# Mutating a nanobody against an RNA recognition motif

Target, an RNA recognition motif: MQENNKLYVGNLPYTIDDDALANLFAGIEGVEVAEAKVIIDKFSGRSKGFGFVTVANDEMAQVAITAMNGKEVEGREIVVNIAKPMTNRDDRRPSGGGRQNYGRTYR

Starting nanobody, numbered sequentially along the chain: QVQLVESGGGLVQAGGSLRLSCAASGITVSDSTMAWYRQDPGKQRALVARIFLDGRTKYDDSVKGRFTISRDNAKNTVHLQMNSLKPEDTAVYYCNAIDYDRLRDYWGQGTQVTVSS

Predicted structure:
């Protein structure tokens, strides 16, 4: 079973950088941070307002979610949840292996 | 505007004591996770002690039993009591505050501690 220890963190203030994001989560009792990255728009260099935090294990990820998810910061709710790996991207192609949901072809 | 001002550093003989203070303005110490970090030349800052929102503490192994972090909520100040000082405790010490209401952390300017043998 793969450990779910990478967190998506959304709706962040645009002033947060990687180090501040790491520190925010390290300041939660019971959480050990391995890595934190704020996603940056490479063209503008500006934060996109979200990032990822990797913690030591899935138990610590749940502690972090409980402490931080839904927290209201300056009129907005931050989002913290398990980052989902990309799966089934091939299912998003338009025809889906020759089958499509428009009824004339597959009614 | 948030400001953290460290004081209490200086020169002390090995075996001696110092008490560092971090006076905060613009944030409330009792509502913040507070920490002391140290920085050696050419190295990244390293955690020395942290006091969490619920009052529990964490220490680097090298300082356990010798250093104590505490809050003084009436003065909006965090302290680091440094006992049984050793030459290897020589570093610049920084106060750090995590403000969960603003979702930011803040740093002081640092205070030098020098322990002579």
């Amino acid at each position: 079973m793969q450990e779910n220890n990478k967190l998506y963190v959304g709706n962040l203030p645009y002033t947060i950088d990687d180090d501040a994001l790491a520190n925010l989560f390290a300041g939660i009792e019971g959480v050990e941070v391995a890595e934190a990255k704020v996603i940056i728009d490479k063209f503008s260099g500006r934060s996109k307002g979200f990032g990822f935090v990797t913690v030591a294990n899935d138990e610590m990820a749940q502690v972090a979610i409980t402490a931080m998810n839904g927290k209201e910061v300056e009129g907005r709710e931050i989002v913290v949840n398990i980052a989902k790996p990309m799966t089934n991207r091939d299912d998003r192609r338009p025809s889906g292996g020759g089958r499509q949901n428009y009824g004339r072809t597959y009614r | 505007q948030v400001q953290l001002v460290e004081s209490g550093g200086g020169l002390v003989q090995a075996g001696g004591s110092l008490r560092l203070s971090c006076a905060a303005s613009g944030i409330t110490v009792s509502d913040s996770t507070m920490a002391w970090y140290r920085q050696d030349p050419g190295k990244q800052r390293a955690l020395v002690a942290r006091i969490f929102l619920d009052g529990r503490t964490k220490y680097d192994d090298s300082v356990k039993g010798r250093f104590t972090i505490s809050r003084d909520n009436a003065k909006n100040t965090v302290h680091l009591q440094m006992n049984s000082l050793k030459p290897e405790d020589t570093a610049v010490y920084y106060c750090n505050a995590i403000d969960y209401d603003r979702l930011r952390d803040y740093w002081g300017q640092g205070t030098q501690v020098t322990v002579s043998s």

All structures and effects described here come from computation, not from experiment.

## CDR2 and the surrounding contacts

Round 1 tests Phe52Trp + Arg104Met on the starting nanobody, the initial reference. Phe52 in CDR2 lies against the target's Gly27, Ile28 and Glu29, while Arg104 in CDR3 only grazes the target's Leu24. The pair is predicted to weaken binding greatly. No reliable pose emerges, so the new contacts are unknown. Tryptophan may be too large for this site, but the two mutations cannot be separated.

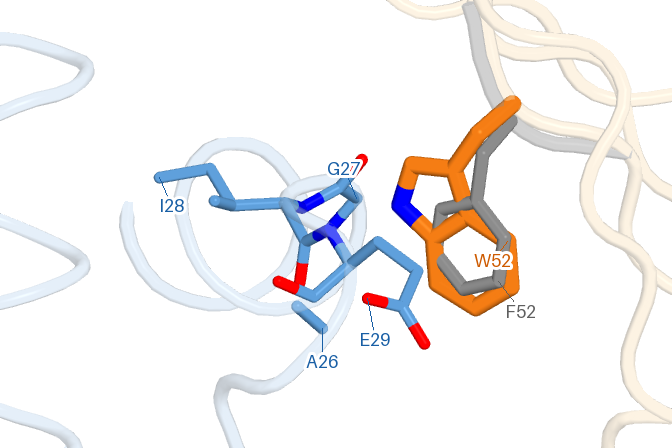
Phe52Trp overlaid on the reference pose near target residues Ala26 to Glu29, with the old side chain gray, the new one orange and the target blue. Dashes in these pictures mark polar contacts in a single prediction; the text goes by what most predictions agree on, which may be fewer bonds.

Round 2 combines Arg56Trp + Leu103Met. Arg56 in CDR2 rests on the target's Glu29 and forms a salt bridge with it. Leu103 in CDR3 contacts a hydrophobic patch made of the target's Pro13, Leu24, Val73 and Ile78. This variant comes out far behind in the prediction, and its placement is uncertain. Tryptophan cannot form the salt bridge, which makes it a likelier cause than the conservative move to methionine.

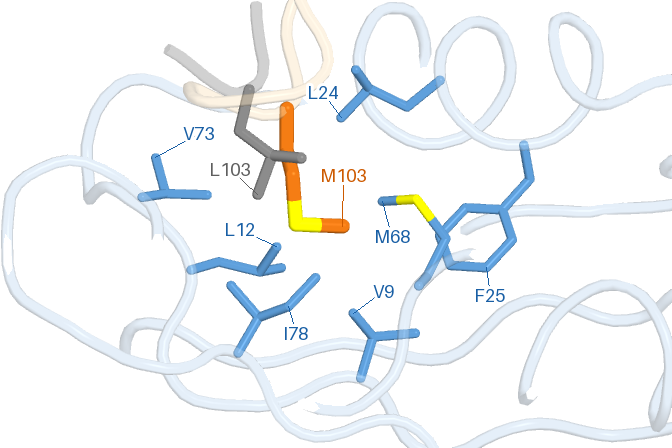
Leu103Met overlaid on the reference pose among target residues including Leu24, Met68, Val73 and Ile78.

In round 3, Thr33Lys + Arg50Asn changes two residues that touch the target's Gly27. Thr33 in CDR1 also hydrogen-bonds to that glycine's backbone, and Arg50 lies in CDR2. Binding is predicted to diminish sharply, with no dependable model of the complex. Glycine lets a partner approach closely, so lysine may crowd it, or the shorter asparagine may fail to reach it.

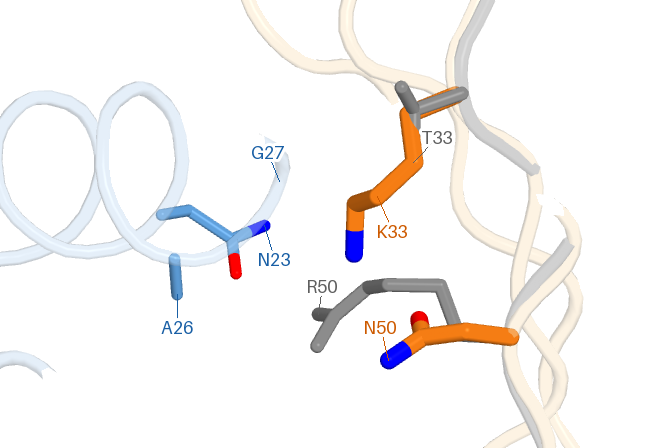
Thr33Lys + Arg50Asn overlaid on the reference pose beside the target's Asn23, Ala26 and Gly27.

Round 4, Phe52Ile + Arg56Trp, replaces the ring on the target's Gly27 to Glu29 stretch and the arginine paired with Glu29. The prediction puts it far behind the reference and does not settle on a pose. Losing a flat packing surface, a complementary charge or both could account for this.

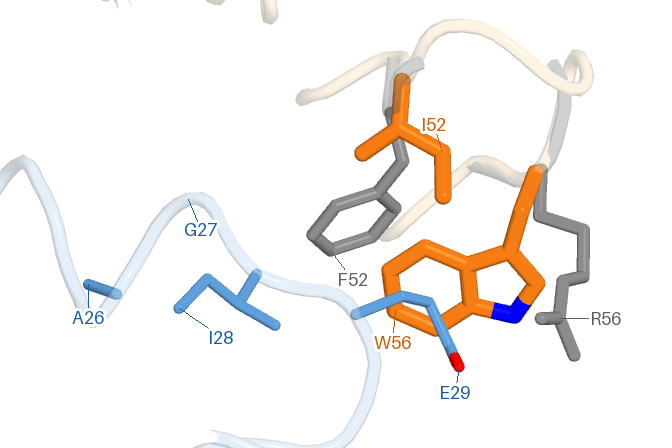
Phe52Ile + Arg56Trp overlaid on the reference pose at target residues Ala26 to Glu29.

Round 5 tries Phe52Tyr + Arg102Glu. Phe52 covers the target's Gly27 to Glu29, and Arg102 in CDR3 lightly brushes the target's Val73 and Glu74. Together they are predicted to weaken binding severely, leaving the docking unresolved. The added hydroxyl may fit poorly, or the new glutamate may be repelled by the target's Glu74.

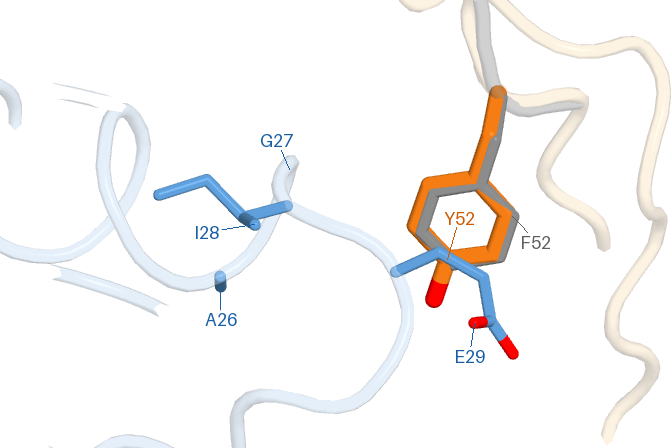
Phe52Tyr overlaid on the reference pose next to the target's Ala26, Gly27, Ile28 and Glu29.

## The CDR3 loop and the Glu29 salt bridge

Round 6 introduces Arg102Ile + Arg104Gly. Both arginines make only marginal contact, Arg102 with the target's Val73 and Glu74, and Arg104 with its Leu24. The variant falls far behind in the prediction and has no trustworthy pose. Such faint contacts do not explain the loss. Removing positive charge near an acidic surface could matter, as could loosening the loop with glycine.

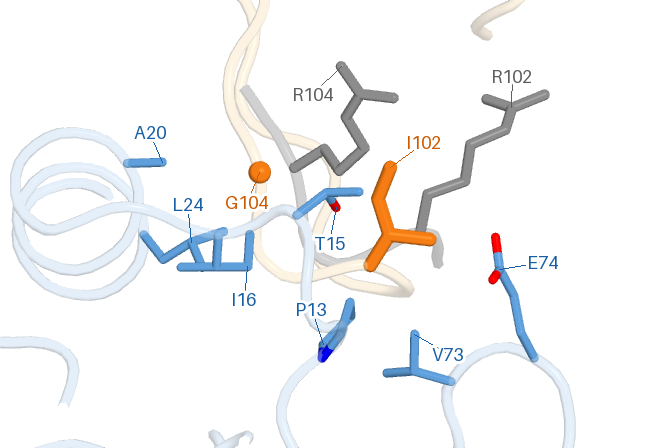
Arg102Ile + Arg104Gly overlaid on the reference pose near target residues including Pro13, Leu24, Val73 and Glu74.

Round 7 tests Tyr100Leu alone. This CDR3 tyrosine hydrogen-bonds to the backbone of the target's Leu24 and Gly27 and sits against its Leu24, Met68 and Lys71. Leucine is predicted to diminish binding greatly, and the complex cannot be modelled with confidence. Tyrosine probably suits the site because it combines a broad ring with a hydroxyl that reaches the backbone at the end of a helix. Leucine offers neither.

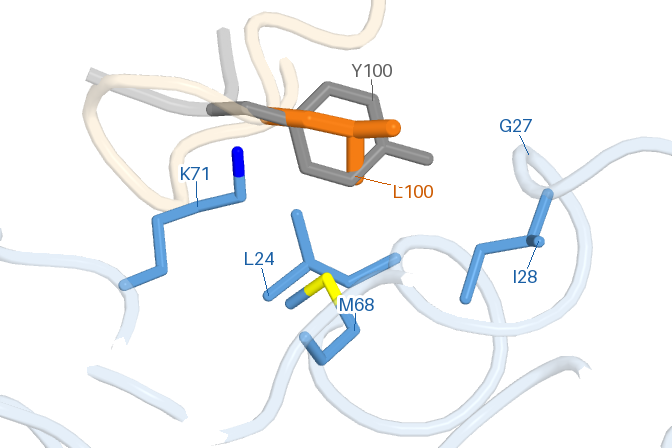
Tyr100Leu with the target's Leu24, Gly27, Ile28, Met68 and Lys71.

Round 8 applies Arg56Phe to the salt-bridge partner of the target's Glu29. The result is a large predicted weakening of binding, with no clear pose. Replacing this arginine is thus costly on its own, most likely because a neutral ring cannot balance the carboxylate. The same loss could explain rounds 2 and 4.

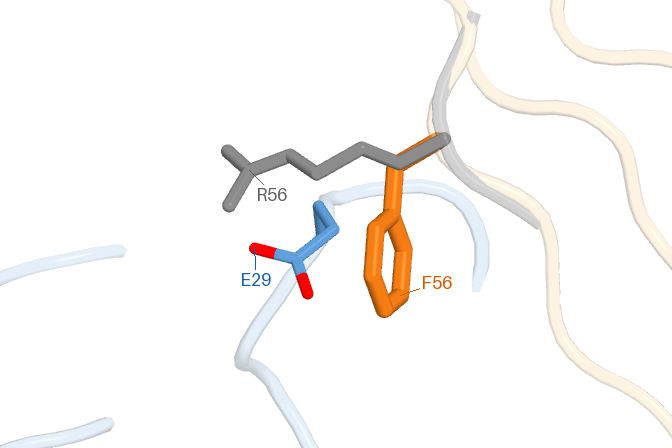
Arg56Phe overlaid on the reference pose beside the target's Glu29.

Round 9 makes the single mutation Arg102Trp, where arginine skims the target's Val73 and Glu74. It comes out behind in the prediction, though less drastically than the earlier variants. The pose is again uncertain. A positive charge near the target's Glu74 may help even without close contact, which would also fit rounds 5 and 6.

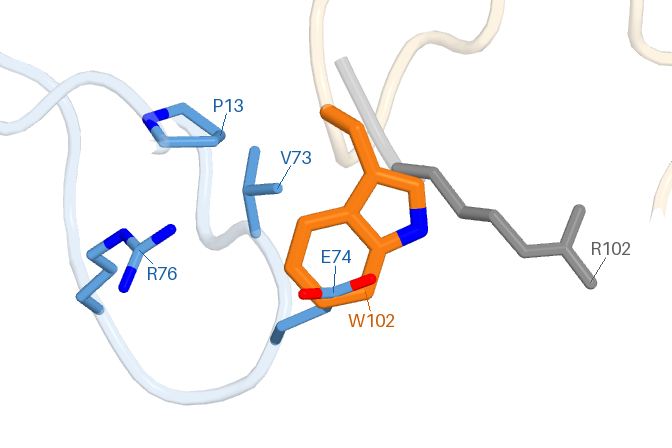
Arg102Trp overlaid on the reference pose near the target's Pro13, Val73, Glu74 and Arg76.

## CDR1 and the interface rim

Round 10 tests Thr33Val at the residue that touches the target's Gly27 and hydrogen-bonds to its backbone. The mutation is predicted to strengthen binding and becomes the reference. Val33 keeps the packing without the hydrogen bond, and the binder's Tyr100 loses contact with the target's Lys71. These contacts do not explain the gain. Valine has nearly the shape of threonine, so a compact fit may matter more here than the hydroxyl, which is costly to strip of water.

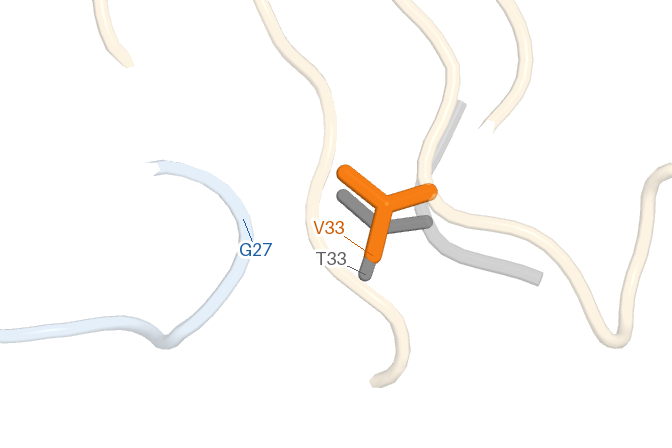
Thr33Val against the target's Gly27.

Round 11 adds Asp54Ser + Asp105Glu. Asp54 in CDR2 sits close to the like-charged Glu29 of the target, while Asp105 in CDR3 touches the target's Ala20 and hydrogen-bonds to its Asn23. The pair is predicted to boost binding, and both mutations join Val33 in the reference. Ser54 now hydrogen-bonds to Glu29. Glu105 keeps the aspartate's contacts and also lies against Asn23, and the binder's Arg104 gains a salt bridge with the target's Glu74. Relief of charge repulsion and glutamate's longer reach are both plausible causes, but neither is tested alone.

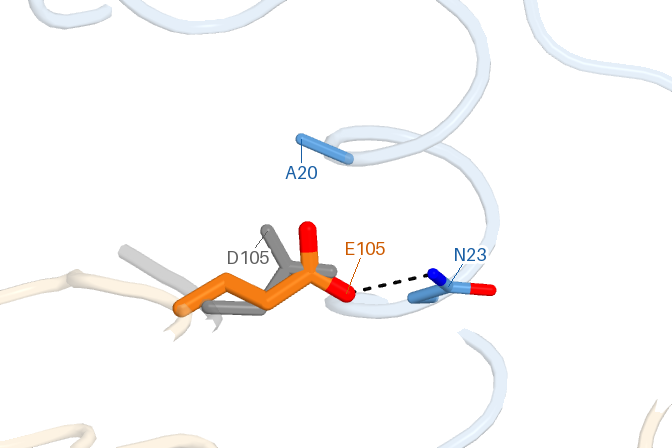
Asp105Glu beside the target's Ala20 and Asn23.

Round 12 tries Val33His + Asp101Lys. In the current reference, Val33 is only in light contact with the target's Gly27, as is Asp101 of CDR3 with the target's Val73. The prediction places this variant far behind, without a credible pose. Histidine may be too bulky at position 33, as lysine may have been. Reversing the charge at 101 could also bring repulsion from the target's Lys71.

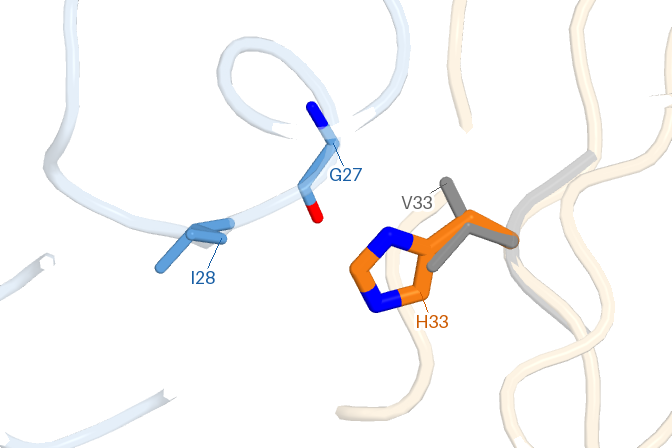
Val33His overlaid on the reference pose near the target's Gly27 and Ile28.

Round 13 tests Thr28Ile, at a CDR1 position with no lasting target contact. Predicted binding is essentially unchanged, and the reference keeps threonine. Isoleucine makes no consistent contact either, so its extra hydrophobic surface presumably has nothing to rest against.

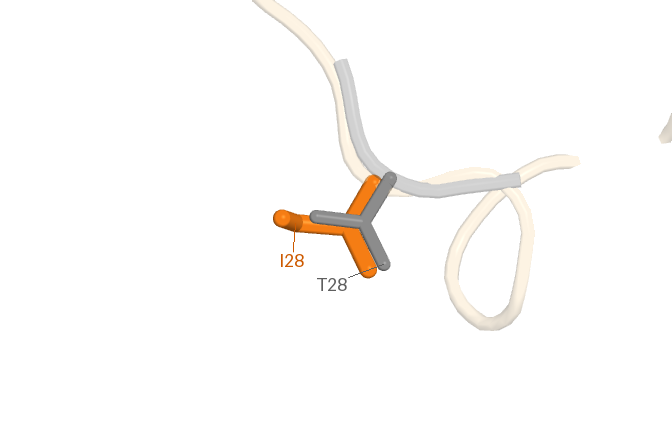
Thr28Ile in the binder, with no target residue close enough to be drawn.

## Hydrophobic packing and neighboring arginines

Round 14 pairs Phe52Val + Leu103Phe. Phe52 spans the target's Gly27 to Glu29, and Leu103 meets its Pro13, Leu24, Val73 and Ile78. Binding is predicted to weaken sharply, and no convincing arrangement is found. Valine may cover too little of the first site, or a rigid ring may crowd the second.

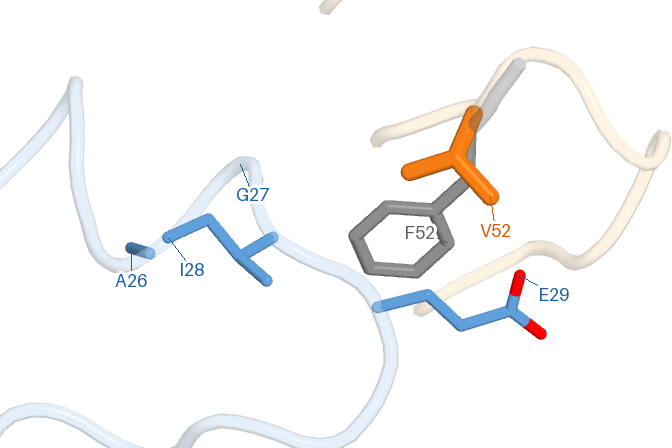
Phe52Val overlaid on the reference pose at target residues Ala26 to Glu29.

Round 15, Arg56Tyr + Arg104Lys, alters the binder's salt-bridge partners for the target's Glu29 and Glu74, respectively. It comes out far behind in the prediction, with its pose in doubt. Another aromatic residue at 56 probably suffices to explain this, so little can be concluded about lysine at 104.

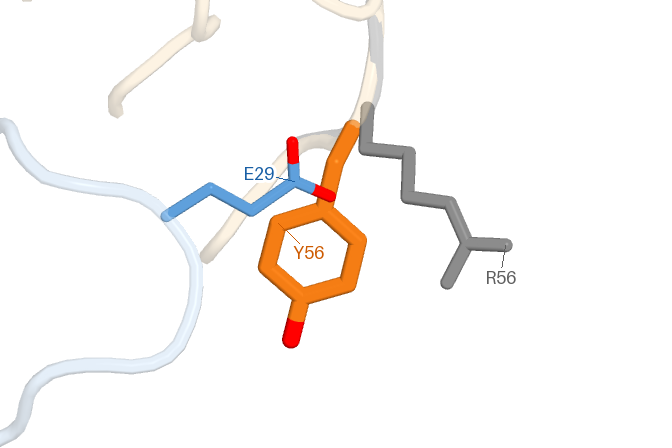
Arg56Tyr overlaid on the reference pose next to the target's Glu29.

Round 16 tests Ile98Leu + Leu103Met in CDR3. Ile98 lies on the target's Asn23 and Leu24, and Leu103 on its Pro13, Leu24, Val73 and Ile78. The pair is predicted to strengthen binding and is carried forward. Leu98 touches the same residues as isoleucine did. Met103 gives up Leu24 but reaches the target's Ile16 and Met68 while keeping its other contacts, and the binder's Tyr100 returns to the target's Lys71. Flexible methionine may follow the patch more closely, although Leu98 could share the credit. Methionine's presence here also points to Arg56Trp as the problem in round 2.

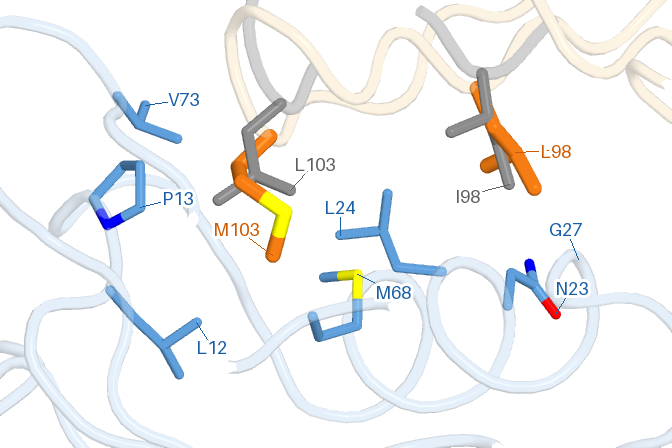
Ile98Leu + Leu103Met among target residues including Pro13, Asn23, Leu24, Met68 and Val73.

## What the target favors

The best design carries Thr33Val + Asp54Ser + Ile98Leu + Leu103Met + Asp105Glu. It comes out far ahead of the start in the prediction and has a confidently modelled interface.

Final sequence: QVQLVESGGGLVQAGGSLRLSCAASGITVSDSVMAWYRQDPGKQRALVARIFLSGRTKYDDSVKGRFTISRDNAKNTVHLQMNSLKPEDTAVYYCNALDYDRMREYWGQGTQVTVSS

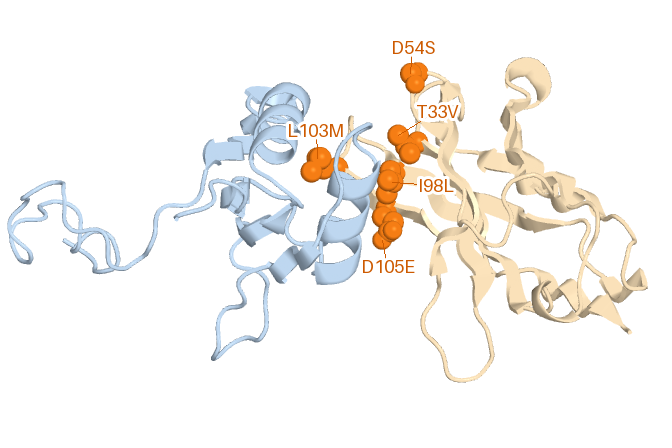
The final complex, with the target pale blue, the binder pale orange and the side chains that differ from the start shown as orange spheres.

Around the target's Gly27 to Glu29, the predictions favor arginine at binder position 56 and a compact valine at 33. They also support a neutral hydrogen-bond donor at 54, as part of a pair. Phe52 and Arg50 appear worth keeping, although they were only replaced alongside other residues.

In CDR3, the predictions favor Tyr100 for both packing and backbone hydrogen bonding. They favor the combination of Leu98 on the target's helix and Met103 in its hydrophobic patch. The target's Asn23 is met by hydrogen bonds from Glu105 and the untested framework residue Tyr37. The binder's Asp101 forms a salt bridge with the target's Lys71 in the final model, and arginines at 102 and 104 seem suited to the region around the target's Glu74.

The predictions argue most directly against an aromatic residue at 56, leucine at 100 and tryptophan at 102. More tentatively, they discourage bulk at 33 or a ring at 103, acidic side chains near the target's Glu29 or Glu74, and a positive charge at 101.